Client: The target is a SMAD/FHA domain-containing protein from Pleosporales.

Target sequence: MRSSLVPRSNIILKYTEPAEARKPSPSRTWRLYTFKGDDILDVINLWERSVWLLGREEQVVDVVTPHPSCSGQHAALQFRYTMKEDDKKEECDSMQENDRPCVRLYLIDLDSANSTRLNEKRIESGRYVEIRHGDVIEFGGSKREYVIILPHS

Starting binder sequence: QSLLSEVLTALLSEYVEAKERGEPSPMSQEFASELFKLLRSLLRRERAGDEEEDEEEVEEFLRRMREEEPEAYEVFERLLERVERRRRRRQ

In silico complex, binder last:
Amino acid sequence: MRSSLVPRSNIILKYTEPAEARKPSPSRTWRLYTFKGDDILDVINLWERSVWLLGREEQVVDVVTPHPSCSGQHAALQFRYTMKEDDKKEECDSMQENDRPCVRLYLIDLDSANSTRLNEKRIESGRYVEIRHGDVIEFGGSKREYVIILPHS
Amino acid sequence: QSLLSEVLTALLSEYVEAKERGEPSPMSQEFASELFKLLRSLLRRERAGDEEEDEEEVEEFLRRMREEEPEAYEVFERLLERVERRRRRRQ
């Protein structure tokens, strides 16, 4: 299956999925909730793709972040197969489709003009930062909060 | 993650899944928004390590749910029992 990042316009994408990109298990119901103040603006089922591009350029992104301070291609949420110190290779390589324990969610800032914050802290551009249940993402000067929820299975 | 935060997260997921399937929801959209505001607050406090203040706010929310959204409260109770049972098996 081709990456969902294939452009529908002549706009050149700033981001290409890494070799370890992997679609998560649909039983792991990662969701992205968009808030402005106390209002829920949108709910996105993240498990439906391996990658979600976020930014102001509606022609190429999967999640529109419309505030003028946001870059056209601001950041990406990327599911990746990664091995951690505590992981057991047999469990990570299991062909069981209903869990995929070593497919984890990451945030990467695409050298945005006004940065990305994770839980109120600016993240370094160009580096993957692991995302966990309850994390809150903000872009540039926008007051919108992007909240990651993963229910326990 | 605290017990109540986990159960409320599961309850929110039930609401979202019912809406996606076009099924009757156990609670109103207005109450679901209040649930998510509470959950967001709880998750922020857990990250900061300040869980003591959560008990009164959660108790008031649950009292309102029992009175105003009895079907949602029944789902909450079932989820609470399920989570408690799962946690005991890990001891």
């Amino acid at each position: 299956m081709r990456s969902s990042l294939v452009p529908r316009s002549n706009i050149i994408l700033k981001y290409t999925e890494p070799a370890e990109a992997r679609k998560p298990s649909p039983s792991r119901t990662w969701r992205l909730y968009t808030f402005k103040g106390d209002d829920i603006l949108d709910v996105i089922n993240l498990w439906e793709r391996s990658v979600w591009l976020l930014g102001r350029e509606e022609q190429v992104v999967d999640v529109v972040t419309p505030h003028p301070s946001c870059s056209g291609q601001h950041a990406a949420l990327q599911f990746r197969y990664t091995m951690k110190e505590d992981d057991k290779k047999e469990e990570c390589d299991s062909m069981q489709e209903n869990d995929r324990p070593c497919v984890r969610l990451y945030l990467i800032d695409l050298d945005s003009a006004n940065s990305t914050r994770l839980n109120e802290k600016r993240i370094e551009s160009g580096r993957y930062v692991e995302i966990r249940h309850g994390d809150v993402i903000e872009f540039g000067g926008s007051k919108r909060e992007y909240v990651i929820i993963l229910p326990h299975s | 993650q605290s017990l109540l935060s986990e159960v409320l997260t599961a309850l929110l997921s039930e609401y979202v899944e019912a809406k996606e399937r076009g099924e009757p929801s156990p609670m109103s959209q207005e109450f679901a928004s209040e649930l998510f505001k509470l959950l967001r607050s709880l998750l922020r406090r857990e990250r900061a390590g300040d869980e003591e203040e959560d008990e009164e706010e959660v108790e008031e929310f649950l009292r309102r749910m029992r009175e105003e959204e009895p079907e949602a409260y029944e789902v909450f109770e079932r989820l609470l029992e399920r989570v408690e049972r799962r946690r005991r098996r890990r001891q």

Consultant: All structures and binding effects here are computed predictions, not experimental measurements.

Client: What happens with L12Y+K37S in the binder?

Consultant: Predicted binding is greatly reduced. In helix 1, the binder's L12 rests against the target's Y33, as does the new tyrosine. In helix 2, K37 lies against the target's D38, which serine hardly reaches. The bulkier ring may fit poorly, or the loss of a positive charge near D38 may matter, but the two swaps cannot be separated. The starting design remains the parent sequence.

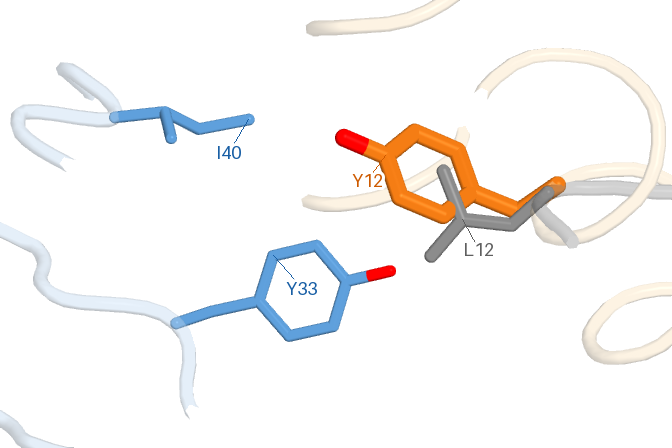
L12Y is shown near the target's Y33 and I40, with the old side chain gray, the new one orange and target residues blue. Here and below, any dashes link polar atoms that lie close in one sampled model; a bond that most other predictions lack is treated as absent in the text.

Client: What about R40Q, in helix 2?

Consultant: That candidate is predicted to bind more weakly, so the swap is dropped. The binder's R40 forms a salt bridge with the target's E145, whereas glutamine offers it a neutral hydrogen bond. The likely cost is giving up the charge pairing while adding little in return.

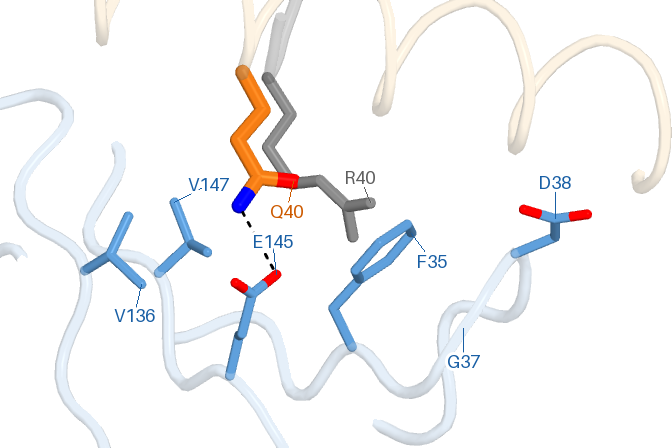
R40Q is shown with target residues including F35, E145 and V147.

Client: And S33N, in the same helix?

Consultant: Predicted binding is improved. The binder's S33 only grazes the target's I40, while asparagine makes a hydrogen bond to the target's D39. Its amide reaches farther than the serine hydroxyl and can donate to a carboxylate, which plausibly explains the gain. S33N joins the parent sequence.

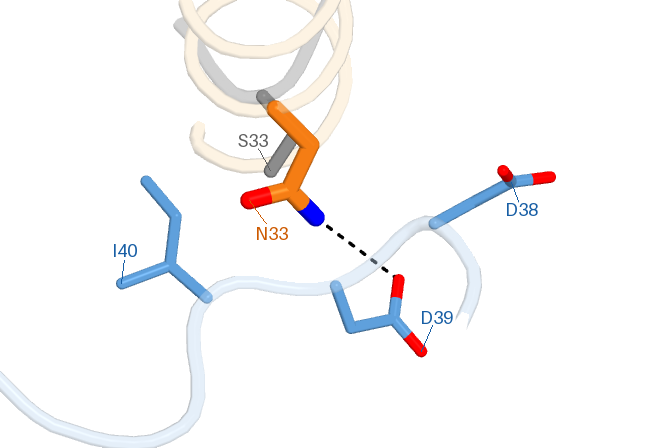
S33N is shown with the target's D38, D39 and I40.

Client: How does L43N fare?

Consultant: It is predicted to bind more weakly. The binder's L43, in helix 2, sits against the target's H133 and G134, and asparagine keeps only the G134 contact. Glycine has no side chain, so it leaves a surface that a large nonpolar group can cover, and a polar amide probably does that less well. Leucine stays.

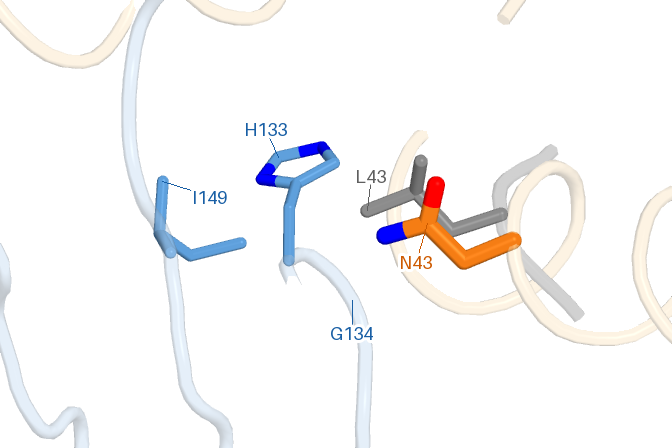
L43N is shown with the target's H133, G134 and I149.

Client: What does S13T do in helix 1?

Consultant: This candidate is predicted to bind more tightly. In the current parent sequence, S13 only brushes the target's R31 and P151, whereas threonine settles against P151. The extra methyl group seems to supply nonpolar contact suited to the proline ring. The parent sequence now carries S13T+S33N.

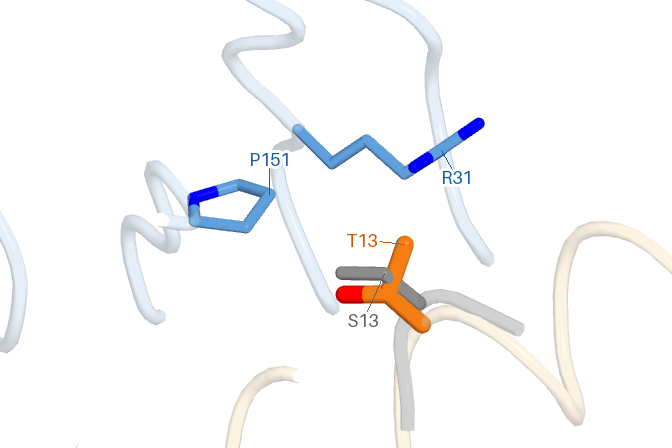
S13T is shown with the target's R31 and P151.

Client: What about R86L, over in helix 4?

Consultant: Predicted binding is essentially unchanged. The binder's R86 lies against the target's H152 and hydrogen bonds to it. Leucine loses those interactions and just skims the target's S153, but the binder's R90 comes into contact with H152. That may compensate, or this contact may simply contribute little. The swap is not kept.

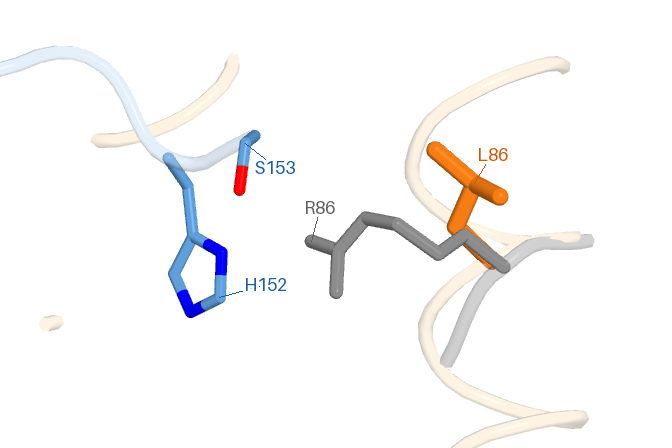
R86L is shown with the target's H152 and S153.

Client: And R90S?

Consultant: There is no real change in predicted binding. With R86 in place, the binder's R90, near the end of helix 4, has only a glancing contact with the target's H152. Serine has no lasting target contact, so there is apparently little to lose. The parent sequence stays as it is.

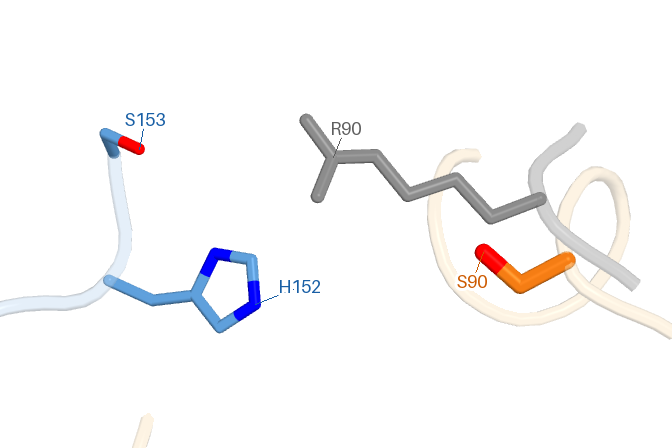
R90S is shown with the target's H152 and S153.

Client: What does L43N do now that the parent sequence includes S13T?

Consultant: Predicted binding is reduced again. As before, the binder's leucine covers the target's H133 and G134, while asparagine touches only G134. The same result in both backgrounds supports the idea that this spot favors a larger, nonpolar side chain. The swap is set aside.

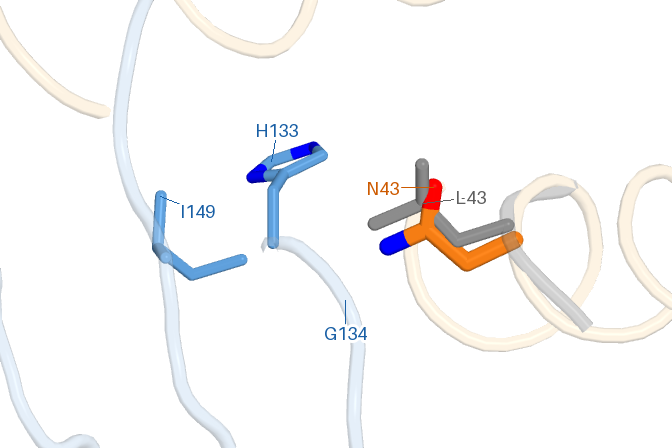
L43N is shown beside the target's H133, G134 and I149.

Client: How about K37H?

Consultant: This candidate is predicted to bind about as tightly as the parent sequence. The binder's K37 now has a salt bridge to the target's D38, and histidine trades it for contact with the target's F35.

Other contacts shift too. The binder's N33 gains contact with F35 and hydrogen bonds to the backbone of the target's D39, in place of its bonds to the D39 side chain and the I40 backbone. The binder's F36 loses the target's I40, while the binder's V16 gains the target's V43. These changes may roughly cancel, and lysine is retained.

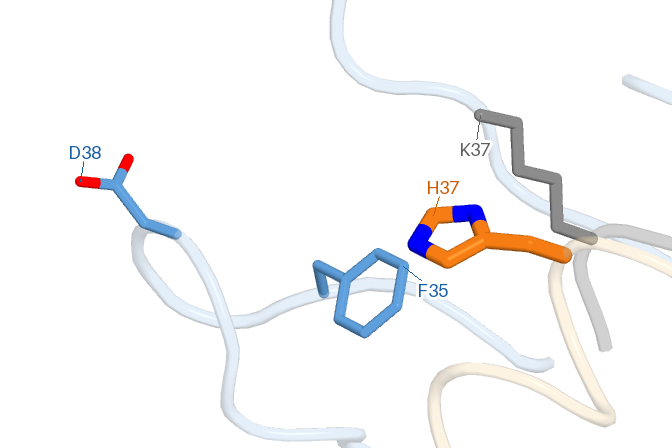
K37H is shown with the target's F35 and D38.

Client: What is the result for E20L+K37W?

Consultant: It is predicted to bind much more weakly. The binder's E20, in helix 1, has a salt bridge to the target's R31 and a hydrogen bond to the target's N45. Leucine can make neither and scarcely reaches N45. At binder position 37, tryptophan leans on the target's F35 and replaces the D38 salt bridge with a hydrogen bond. The binder's R86 also shifts from the target's H152 to the backbone of S153.

Since K37H is tolerated, losing the polar contacts of E20 is a reasonable suspect, but the bulk of tryptophan could also be responsible. Neither swap is kept.

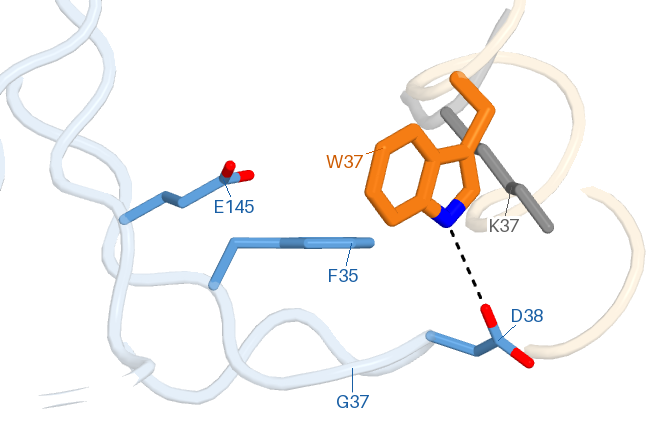
K37W is shown with the target's F35, G37, D38 and E145.

Client: And N33E?

Consultant: Predicted binding is reduced. The binder's N33 touches the target's D39 and hydrogen bonds both to it and to the backbone of the target's I40. Glutamate lies against I40 but loses those bonds and puts a negative charge close to D39. Repulsion and the missing hydrogen bond donor probably both contribute. Asparagine stays.

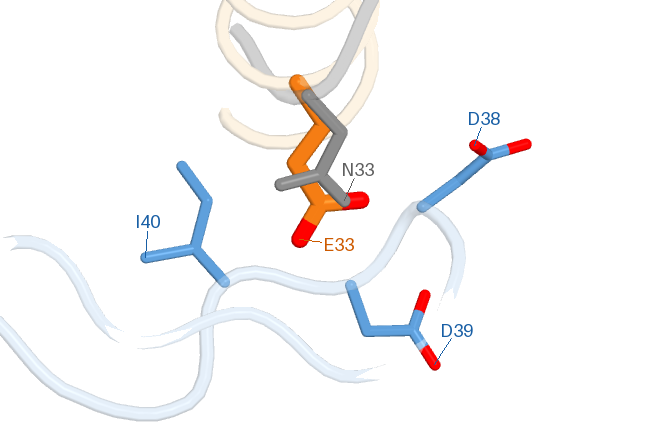
N33E is shown with the target's D38, D39 and I40.

Client: What happens with E20Y?

Consultant: The binder is predicted to bind more weakly. Tyrosine gives up glutamate's salt bridge to the target's R31 and hydrogen bond to N45, making only faint contact with the target's N45 and E48. Elsewhere, the binder's V16 gains the target's V43, and the binder's T9 loses the target's H133. The large ring seems unable to stand in for a well-placed polar group, so E20 remains.

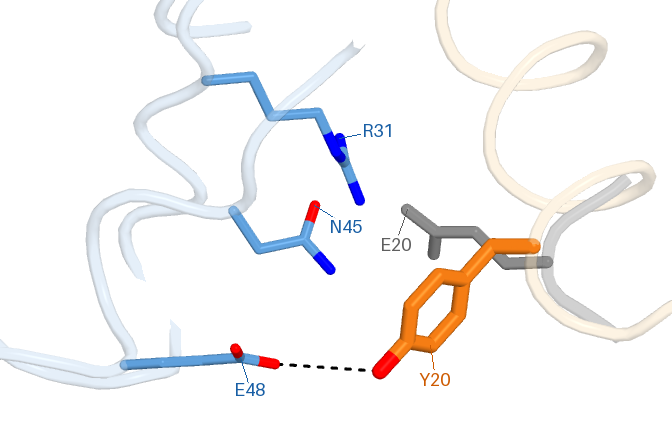
E20Y is shown with the target's R31, N45 and E48.

Client: How does E20Q+R47K compare?

Consultant: Predicted binding holds about level. Glutamine at binder position 20 loses the salt bridge to the target's R31 but keeps the hydrogen bond to N45. In helix 2, the binder's R47 rests on the target's N119 and hydrogen bonds to it and to the G134 backbone. Lysine instead bonds to the target's H133 backbone, touches G134 and D135, and forms a salt bridge with D135. The binder's T9 again loses the target's H133.

Keeping the N45 bond may be enough at position 20, or the new salt bridge may offset a loss there. The pair is not carried forward.

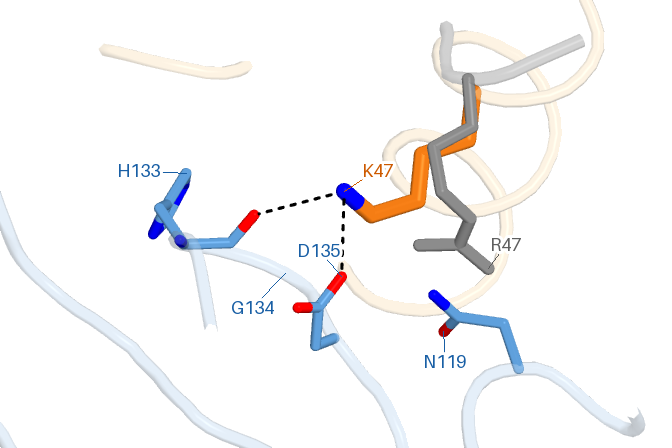
R47K is shown with the target's N119, H133, G134 and D135.

Client: What about E17F?

Consultant: Predicted binding drops sharply. The binder's E17, in helix 1, forms a salt bridge with the target's R31, while phenylalanine finds no stable contact with the target. With only one swap involved, this suggests that the charge pairing is important, although an exposed aromatic ring may add a cost of its own. E17 stays.

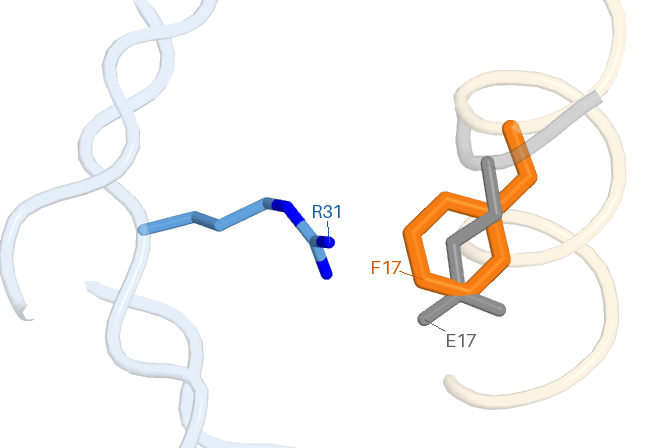
E17F is shown with the target's R31.

Client: And R40L+L43F?

Consultant: This candidate is predicted to bind more tightly. The binder's R40 touches the target's F35 and pairs with E145. Leucine gives up the salt bridge, keeps F35 and adds the target's V147. At binder position 43, phenylalanine keeps leucine's contacts with the target's H133 and G134 and extends to I149.

Both swaps add contact with nonpolar residues on the target's strands, which plausibly outweighs the lost salt bridge. The polar glutamine of R40Q offers no such compensation. Neither swap appears alone, so the credit belongs to the pair, and both enter the parent sequence.

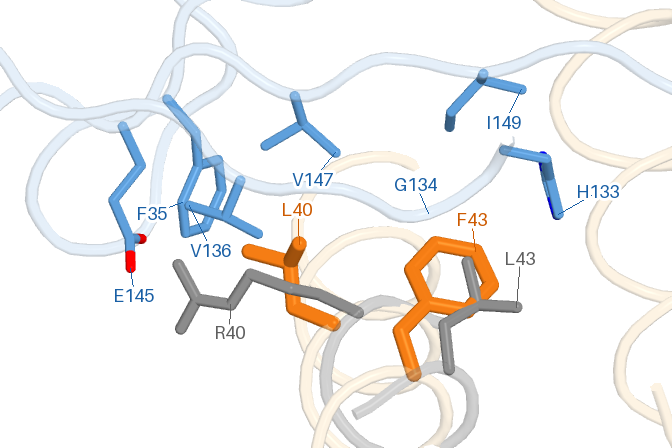
R40L+L43F is shown with target residues including F35, H133, G134, E145, V147 and I149.

Client: What does E74A do?

Consultant: It leaves predicted binding about the same. Binder position 74 is in helix 4, and neither glutamate nor alanine makes a persistent contact with the target, which fits the lack of effect. The swap is not adopted.

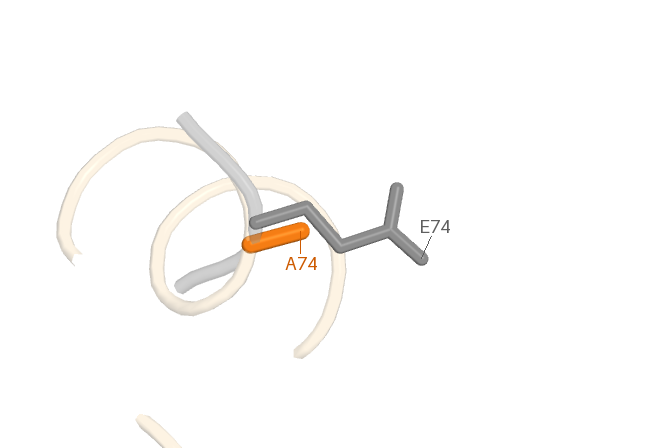
E74A is shown with no target residue close enough to be drawn.

Client: Which design is best overall?

Consultant: The one carrying S13T+S33N+R40L+L43F. It is predicted to bind much more tightly than the starting design, and its modelled interface is a confident prediction.

Final binder sequence: QSLLSEVLTALLTEYVEAKERGEPSPMSQEFANELFKLLLSLFRRERAGDEEEDEEEVEEFLRRMREEEPEAYEVFERLLERVERRRRRRQ

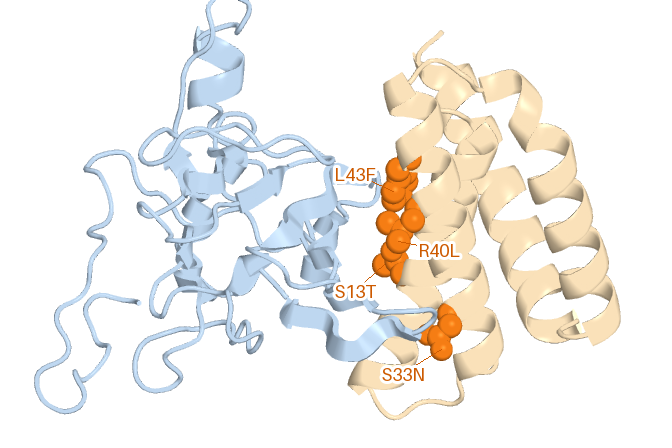
The whole final complex is shown with the target pale blue, the binder pale orange and the side chains that differ from the start as orange spheres.

Client: So what does this target want from a binder?

Consultant: The predictions favor nonpolar contact across the target's strands, bordered by well-matched polar groups, mostly from binder helices 1 and 2. In helix 2, they favor L40 and F43 together, covering the target's F35, V147, H133, G134 and I149. The binder's L12, V16 and F36 sit against the target's Y33, though none is varied alone, and a small side chain with a methyl group, T13, suits the target's P151.

Among the binder's polar positions, the predictions favor an acid at 17 for the target's R31, glutamate or possibly glutamine at 20 for N45, and a neutral hydrogen bond donor at 33 for D39. The binder's R44 and R47 meet the target's E120 and N119, but their separate contributions are unknown. Binder position 37 accepts lysine or histidine, and the swaps at 74, 86 and 90 matter little.

The predictions argue against aromatic rings in place of the binder's E17 or E20, a negative charge at 33, glutamine at 40 and a small polar side chain at 43. They also strongly disfavor L12Y+K37S and E20L+K37W as pairs.